# Shaping an antibody against RidA

Our tour of this binding site begins at a methionine, a flexible, oily side chain on a helix, in a site otherwise rich in strands and acidic residues. It belongs to our target, RidA, an enamine deaminase of the YjgF/YER057c/UK114 family. Our binder is an antibody Fv. Every structure and outcome here is a computer model's reading of the interface, and none has been measured in a lab.

Here is the target: MPTHPDAPARFRVYQGSTLLGWSALESADPPMGVAFGQFIVAPAYAGLQQQVRALAGASQSGLHLVVHHLDQPVPALGVSIQDYSAECGADAIEITVLGIAYPLYEQLFPQAVAAYQQAMG

And here is the starting antibody: VH: EVQLVQSGAEVKKPGESLKISCKGSGYDYTNDYKGWVRQMPGKGLEWMGIIHPEFSLKRYSPSFQGQVTISADKSITTAYLQWSSLKASDTAMYYCARRRIRRYLYDNALWGQGTLVTVSS VL: DIVMTQTPLSSPVTLGQPASISCRSSQSPTDSRGILTRSWLQQRPGQPPRLLIYEVKNRASGVPDRFSGSGAGTDFTLKISRVEAEDVGVYYCMQRPQQLLTFGGGTKVEIK

Computed backbone of the complex, before any changes:
């Protein structure tokens, strides 16, 4: 699939049609179908930031956040943003994607799956 | 203040079933794993497995795969550890602990008080 | 499998003297997030474990400043500058590179 040469990371995060930001989802828990990483904000995130902070630790299913890869939605059980930027500096915003099913998980994160299997021995 | 409260001590015979519980507060529940740790008498700590309570996503240590069942009831913020048929070698203290999937919060900072399980003829 | 080797197994110490506990991992974390999971637990007799040190060197809330952590690569260390009677117990190192939780075997600190 073609990559977007100007995008800061390969996953885009939306609320409806509104782009909120990007992530590489650089950390993984493959048997759980979980991926997470730094959330790189787009301008529209400012309008959601206070609500995200108010929902710290609570379910964010009501925000209807969706992650896309190469312009296709990534089906997941949950998407949430953890915004600690007030406490831990401007780039301390994370995104968590829970419950991506196989085989899609391995297609998206083949190196993470291989590394996990190797670490298990 | 978040607390993990475990069910009380159990005295059982070999072959009996058992389900022990770990109830947490609702704060920060949806973004944390609950982990189970065994400590055999006079021995060290052994992780058994983890669960994400909201979606019941779980994984086990290889040593415990097929030996126990981990489950959760998100409506009462409770995780469970279950045996279908206890053995004398299951005699141990069992702890639950909250385990973060994020880099900016304490990992394993919150532990239950433990549940002593004694299995003897 | 990732193996955590903890030394010594037992550390009898005179009150007021220092103690040093070492932990060696068979693998170094491959990214900084694995390093952030390096920690030390204290288990006093008859009590559940409690977190002492997280992210290699940071003291958990309520932990006295006589406890310190350090380390790099495959090795990390817990030091108690002046052992007090309340410090008796077993100390465990832990980490979770690749989200795989691993404990050291434990070090018993006792007063001689």
């Amino acid at each position: 699939m073609p990559t977007h040469p100007d995008a800061p990371a390969r996953f885009r995060v939306y609320q409806g049609s509104t782009l909120l930001g990007w992530s590489a989802l650089e950390s993984a828990d493959p048997p759980m179908g979980v991926a997470f990483g730094q959330f790189i904000v787009a301008p529209a995130y400012a309008g959601l930031q206070q609500q995200v902070r108010a929902l710290a630790g609570a379910s964010q299913s009501g925000l209807h956040l969706v992650v896309h890869h190469l312009d296709q939605p990534v089906p997941a059980l949950g998407v949430s943003i953890q915004d600690y930027s007030a406490e831990c500096g401007a780039d301390a915003i994370e995104i968590t994607v829970l419950g991506i099913a196989y085989p899609l998980y391995e297609q998206l994160f083949p190196q993470a799956v291989a590394a996990y299997q190797q670490a298990m021995g | 203040e978040v607390q993990l409260v475990q069910s009380g001590a159990e005295v059982k015979k070999p072959g009996e079933s058992l389900k022990i519980s770990c109830k947490g507060s609702g704060y920060d529940y949806t973004n944390d794993y609950k982990g189970w740790v065994r400590q055999m008498p006079g021995k060290g700590l052994e992780w058994m497995g983890i669960i994400h309570p909201e979606f019941s996503l779980k994984r086990y240590s290889p040593s415990f795969q097929g030996q126990v069942t981990i489950s959760a009831d998100k409506s009462i913020t409770t995780a469970y550890l279950q045996w279908s048929s206890l053995k004398a070698s299951d005699t141990a203290m069992y702890y639950c602990a909250r385990r973060r999937i994020r880099r900016y919060l304490y990992d394993n900072a919150l532990w239950g008080q433990g549940t002593l399980v004694t299995v003897s003829s | 499998d990732i193996v955590m080797t903890q030394t010594p197994l037992s550390s009898p110490v005179t009150l007021g003297q220092p103690a040093s506990i070492s932990c060696r991992s068979s693998q170094s974390p491959t990214d900084s997030r694995g390093i952030l999971t390096r920690s030390w637990l204290q288990q006093r007799p008859g009590q559940p474990p409690r977190l002492l040190i997280y992210e290699v060197k940071n003291r958990a809330s309520g932990v006295p400043d006589r406890f310190s952590g350090s380390g790099a690569g495959t090795d990390f260390t817990l030091k108690i500058s002046r052992v007090e009677a309340e410090d008796v117990g077993v100390y465990y190192c832990m980490q979770r590179p690749q989200q795989l939780l691993t404990f050291g075997g434990g070090t018993k600190v006792e007063i001689k």

H: and L: mark the antibody's heavy and light chains, each numbered sequentially, and residues without a prefix are the target's. That methionine is M32, and H:Y33, H:I50 and H:R59 gather around it. Each round makes replacements in the best design so far, which we call the reference.

## Around D29 and Y84

In round 1, H:Y33N/H:R102P seems to diminish predicted affinity sharply. In the reference, H:Y33 of CDR-H1 hydrogen-bonds to D29 and rests on M32, while H:R102 of CDR-H3 lies against Q82 and bonds to Y84. The variant cannot be placed reliably. Asparagine may be too short, and proline may bend the loop, but we cannot separate the two effects.

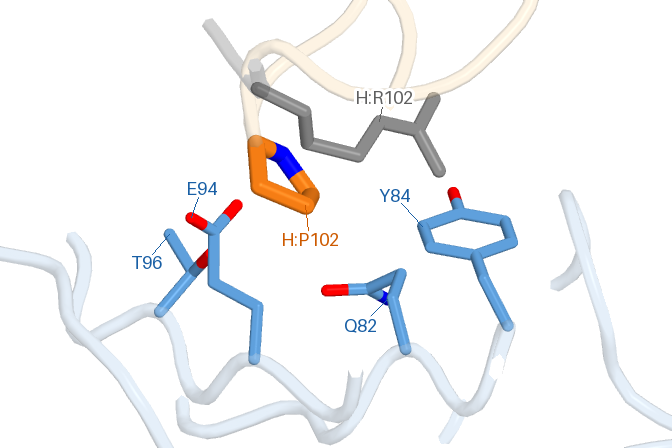
H:R102P is shown near Q82, Y84, E94 and T96, with the old side chain gray, the new one orange and target residues blue. Dashes in these pictures mark polar contacts in a single prediction; the text goes by what most predictions agree on, which may be fewer bonds.

Round 2 brings H:Y104F/L:L100N, a variant that, as modelled, may well bind less tightly than the reference. H:Y104 in CDR-H3 only grazes E94, whereas L:L100 in CDR-L3 nestles against Y116, A119 and M120. A polar amide plausibly suits that greasy patch poorly, though we have no trustworthy structure to check.

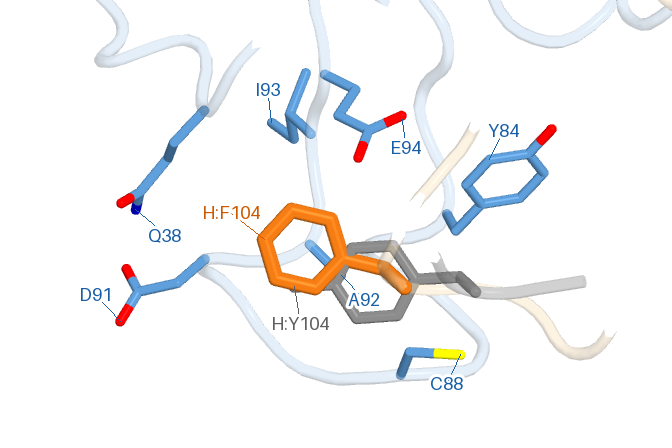
H:Y104F appears with target residues including Y84, C88, A92 and E94.

For round 3, we compare H:K58S/L:Q99M with the reference, and the computed outcome is negative for binding. The CDR-H2 serine skims M32 as lysine does, and the CDR-L3 methionine still meets D29. Elsewhere, H:L57 leaves G99. Perhaps glutamine's amide is a better neighbor for aspartate, but the contacts say little.

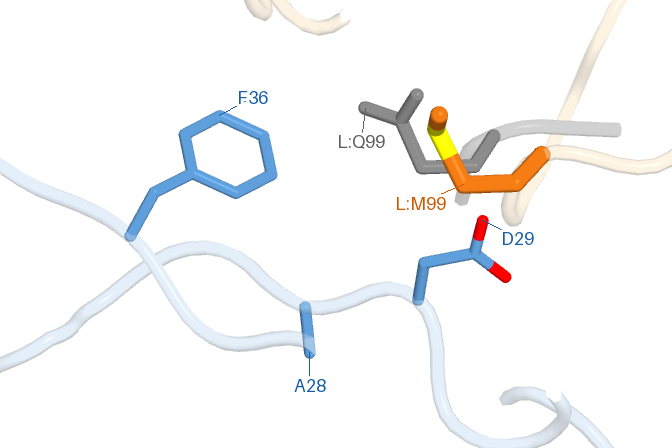
L:Q99M sits beside A28, D29 and F36.

## The loops at A58 and E26

In round 4, H:T30L likely makes the modelled binder neither tighter nor looser. This CDR-H1 threonine hydrogen-bonds to the backbone of G57 and A58. Leucine, lacking a hydroxyl, leans on A58 and Q60 instead, while H:I50 and H:L57 shed some packing. Its larger surface may offset the losses. We keep the starting design.

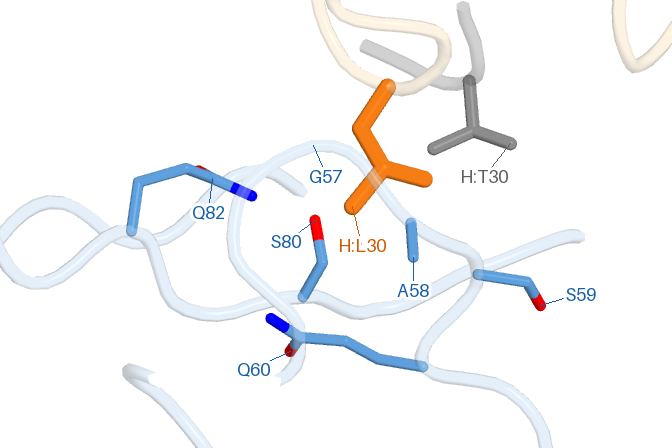
H:T30L is drawn with G57 through Q60, S80 and Q82.

The binder bearing H:H52M/L:R33H, in round 5, is predicted to stick worse than the reference. Beforehand, H:H52 in CDR-H2 touches L98, and L:R33 in CDR-L1 lies along E26 and hydrogen-bonds to S27. Afterward no dependable pose emerges, so we cannot blame either replacement individually.

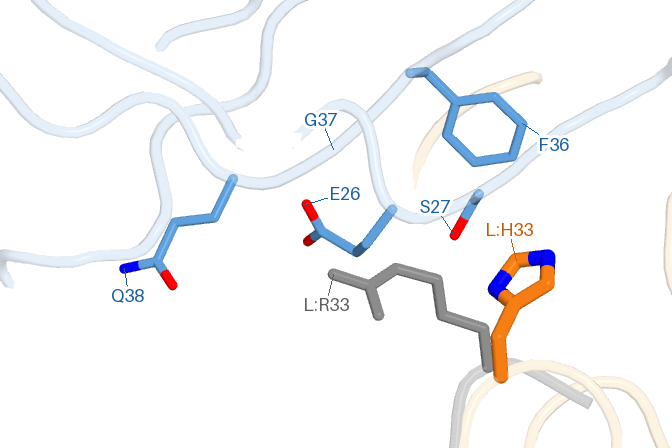
L:R33H is shown near E26, S27 and F36, with the variant laid onto the earlier design's pose.

In round 6, H:Y104R/H:L105D/L:R33H seems to enhance predicted affinity, and it becomes our reference. In CDR-H3, arginine brushes E94 just as tyrosine does, and neither residue at H:105 holds a steady contact. The histidine keeps E26 but loses the S27 bond. The gains appear elsewhere: H:N31 reaches Q82 and T96, and H:I101 meets T96. The loops may be resettling, but no single replacement can take the credit.

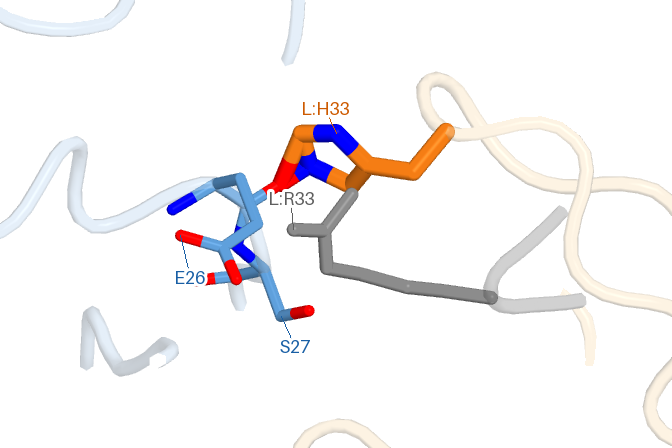
L:R33H faces E26 and S27, with the old binder laid onto the new pose.

## Across the strands

Round 7 tests L:Q99I. Taken alone, this variant may well bind less tightly than the reference, according to the prediction. Glutamine lies against D29 and F36, and the branched, nonpolar isoleucine trades F36 for M32. Meanwhile H:I50 loses M32 and H:N31 loses Q82 and T96, suggesting that the effect spreads to the heavy chain.

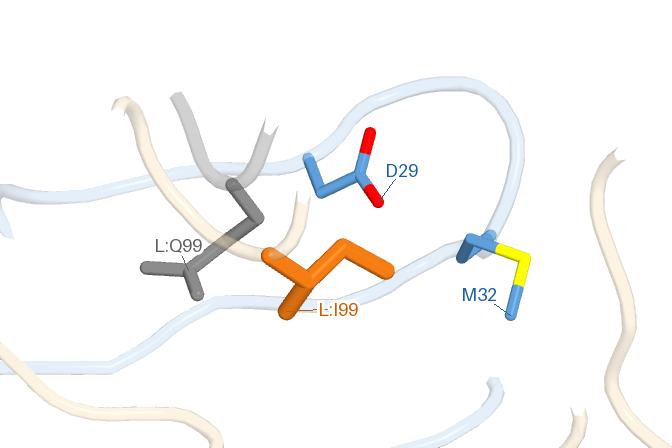
L:Q99I appears beside D29 and M32, with the old binder laid onto the new pose.

Round 8 sets H:F55R against the reference, and the computed outcome is strongly negative for binding. This CDR-H2 phenylalanine covers L77, G78 and L98, and two leucines with a glycine make a natural bed for a flat ring. With arginine, no convincing complex forms in the model, probably because that patch offers a charge no partner.

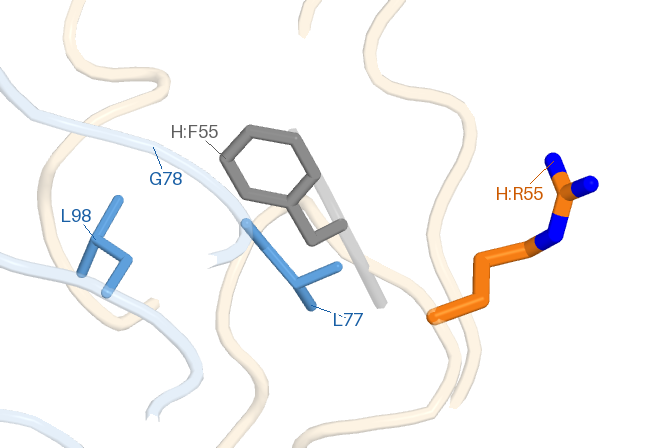
H:F55R is shown at L77, G78 and L98, with the variant laid onto the earlier design's pose.

## The light-chain side

In round 9, L:H33D likely makes the modelled antibody a tighter binder, and we carry it forward. Histidine rests on E26, whereas aspartate only grazes E26 and S27. An acid beside an acid is a surprising gain, and the local contacts don't explain it. Farther off, H:N31 swaps its hydrogen bond from T96 to S80, and the H:I101 backbone bonds to Q82.

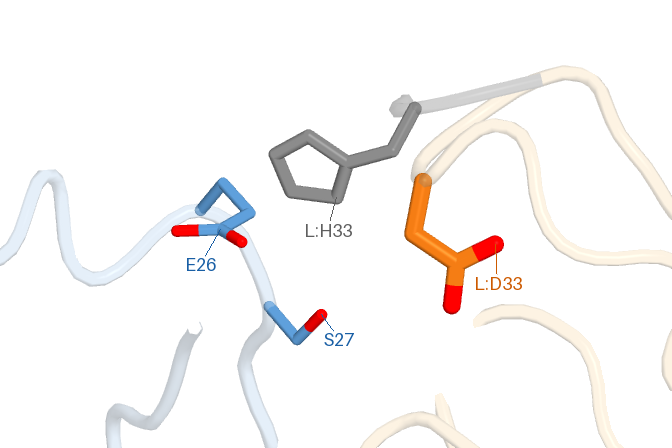
L:H33D lies next to E26 and S27.

Round 10 applies L:Q99I to this new reference, and the resulting binder is expected to stick far worse. Where glutamine contacts D29 and F36, isoleucine now hardly reaches D29. H:I101 also loses its Q82 bond and H:R103 leaves E94, so CDR-H3 appears to share the cost.

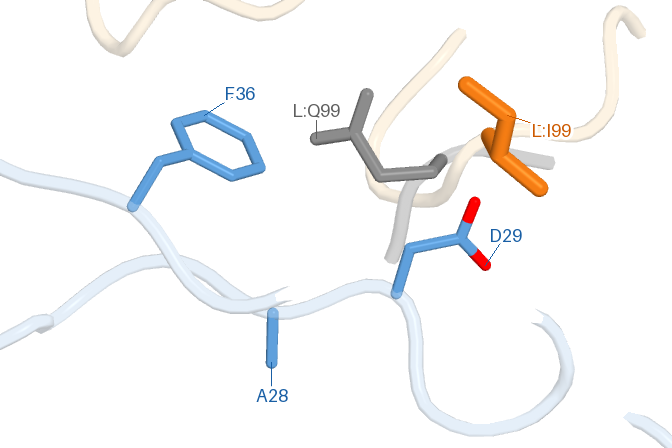
L:Q99I is drawn with A28, D29 and F36.

In round 11, H:Y106G/L:Q99I seems to diminish computed affinity greatly. Glycine removes the CDR-H3 ring that lies on Y84 and C88. Isoleucine gives up F36 and touches D29, P31 and M32, while H:R59 loses those very residues, including its salt bridge to D29. The two side chains may be competing for space.

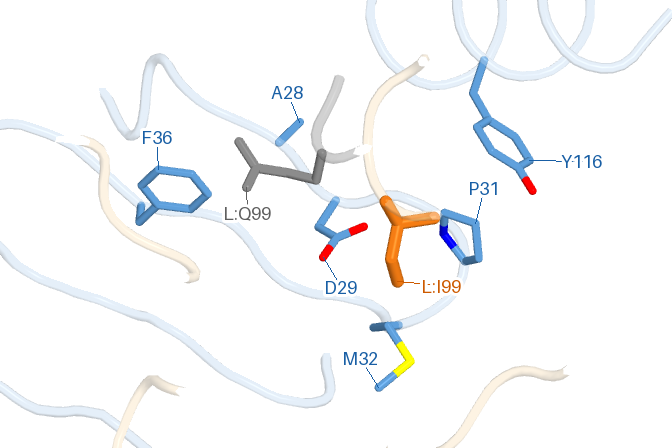
L:Q99I appears among target residues including D29, P31, M32 and F36.

## CDR-H3 and its neighbors

Round 12 takes H:R102G alone, and the prediction is that it may well bind less tightly than the reference. Arginine stretches across Q82, Y84 and E94, while glycine merely skirts F36 and E94. H:R104 picks up E94 as H:R103 lets go, and L:D1 bonds to the A119 backbone, but bonds to G57 and Q82 disappear. Apparently the gains fall short.

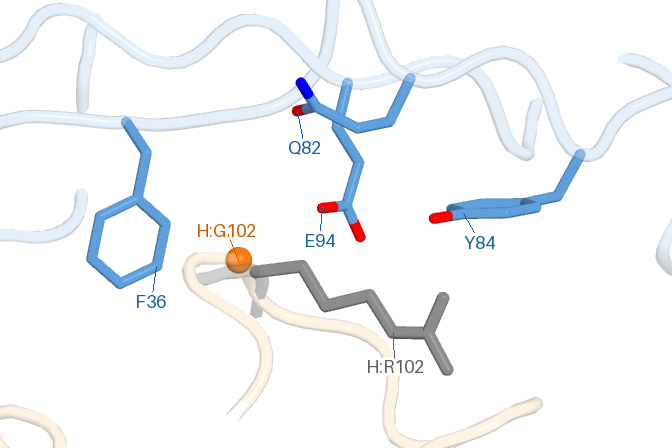
H:R102G is shown with F36, Q82, Y84 and E94.

Round 13 weighs H:R102G/L:Q99I against the reference, and the computed outcome is positive for binding. We adopt both. Notice that each replacement, alone in this same background, does harm. Glycine again surrenders the arginine's packing, and isoleucine exchanges F36 for M32. But now H:E54 hydrogen-bonds to S61 and H:L57 settles on L98 and G99, although some contacts go, including the H:Y33 bond to D29. A more flexible CDR-H3 may permit a seating that suits isoleucine.

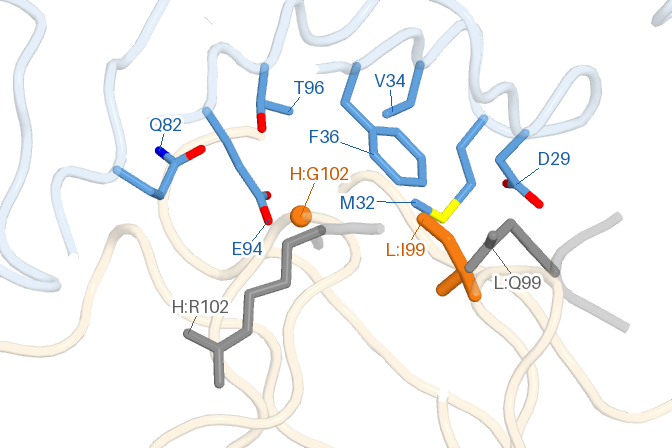
L:Q99I and H:R102G appear with target residues including D29, M32, F36 and E94.

In round 14, H:D28N/H:E54D/L:S32P likely makes a far looser binder in the model. H:28, in CDR-H1, touches A58 either way, and L:32, in CDR-L1, has no lasting contact. In CDR-H2, however, glutamate's hydrogen bonds to S59 and S61 vanish, plausibly because aspartate is one carbon shorter. H:N31 also slips off G57 and A58, and H:F55 off G78. Still, no replacement is isolated here.

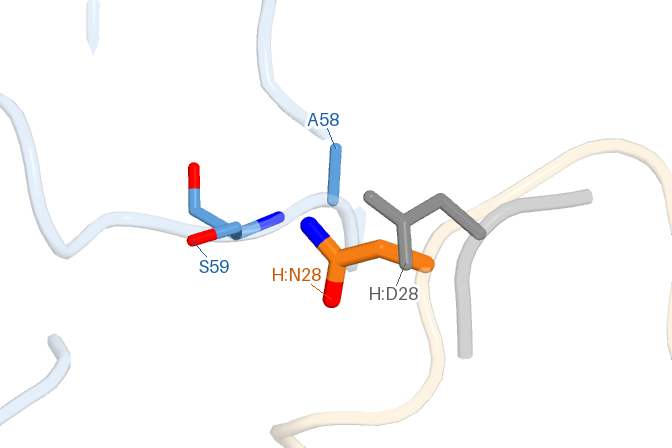
H:D28N sits near A58 and S59, with the old binder laid onto the new pose.

The binder bearing H:K34I/H:R104Y/L:S32P, in round 15, is predicted to stick worse than the reference. Neither H:34, in CDR-H1, nor L:32 steadily engages the target. H:R104 rests on Y84 and makes a backbone hydrogen bond with E94. Tyrosine spreads over Y84, C88, A92 and E94 but lacks that bond, while H:R100 loses its packing against Y84, H:I101 against Q82 and H:L57 against G99.

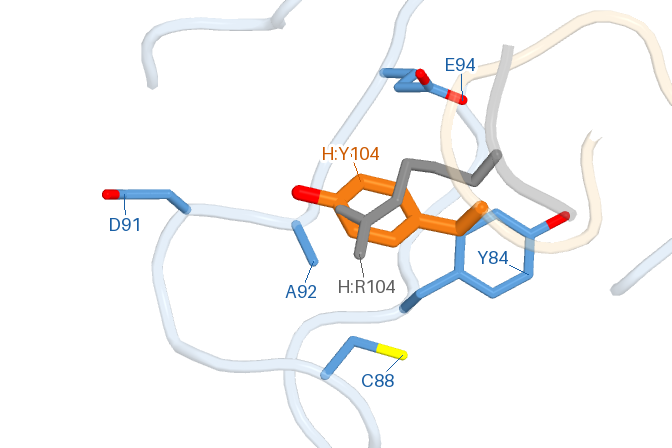
H:R104Y is drawn with Y84, C88, D91, A92 and E94.

In round 16, H:R104Y by itself seems to diminish predicted affinity severely. Tyrosine meets Y84, A92 and E94, yet the backbone bond and the same packing elsewhere are lost again. Arginine's charge and flexibility probably suit this acidic stretch better. The contacts don't tell us why the previous round suffers less.

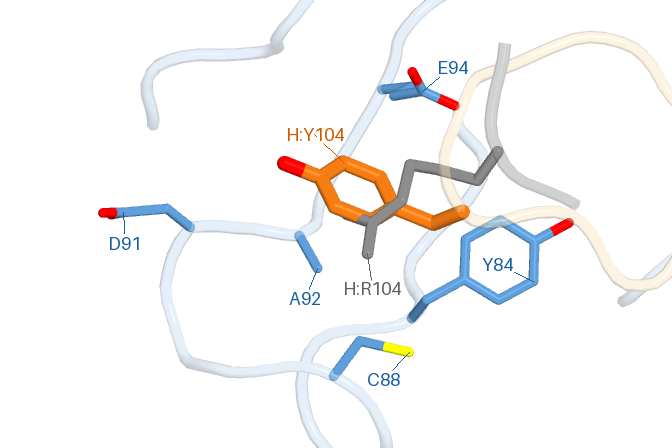
H:R104Y appears amid Y84, C88, D91, A92 and E94.

## What this target wants

Our best design comes from round 13 and is predicted to bind far better than the start, from which it differs by H:R102G/H:Y104R/H:L105D/L:R33D/L:Q99I.

Here is its sequence: VH: EVQLVQSGAEVKKPGESLKISCKGSGYDYTNDYKGWVRQMPGKGLEWMGIIHPEFSLKRYSPSFQGQVTISADKSITTAYLQWSSLKASDTAMYYCARRRIGRRDYDNALWGQGTLVTVSS VL: DIVMTQTPLSSPVTLGQPASISCRSSQSPTDSDGILTRSWLQQRPGQPPRLLIYEVKNRASGVPDRFSGSGAGTDFTLKISRVEAEDVGVYYCMQRPQILLTFGGGTKVEIK

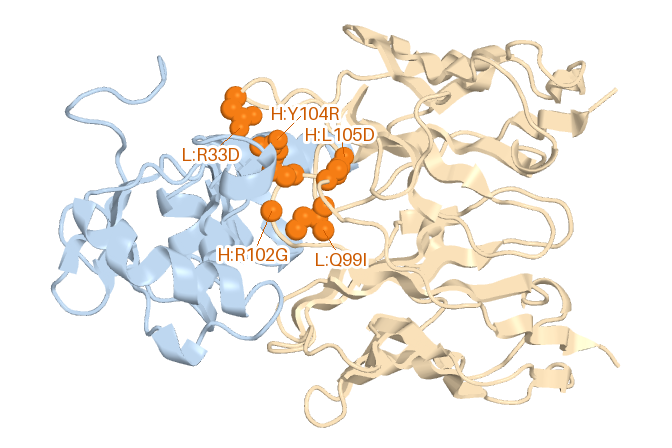
The whole final complex shows the target in pale blue, the binder in pale orange and side chains that differ from the start as orange spheres.

The predictions favor hydrophobic cover for L77 and L98, supplied by H:F55 and H:L57, and a cluster around M32 that includes H:Y33, L:I99 and H:R59, whose charge pairs with D29. They favor polar side chains that reach the serines, with H:N31 at S80 and H:E54 at S59 and S61. In CDR-H3, they favor arginines at H:100, H:103 and H:104, which between them engage Y84, E26 and E94, with the H:Y106 ring against E87 and C88. At L:33, they prefer aspartate to histidine, despite the like charge of E26.

They argue against arginine at H:55, against restoring tyrosine at H:104 and, less certainly, against shortening H:E54. And they favor glycine at H:102 and isoleucine at L:99 only as a pair, so a replacement that disappoints alone can still be worth testing in company.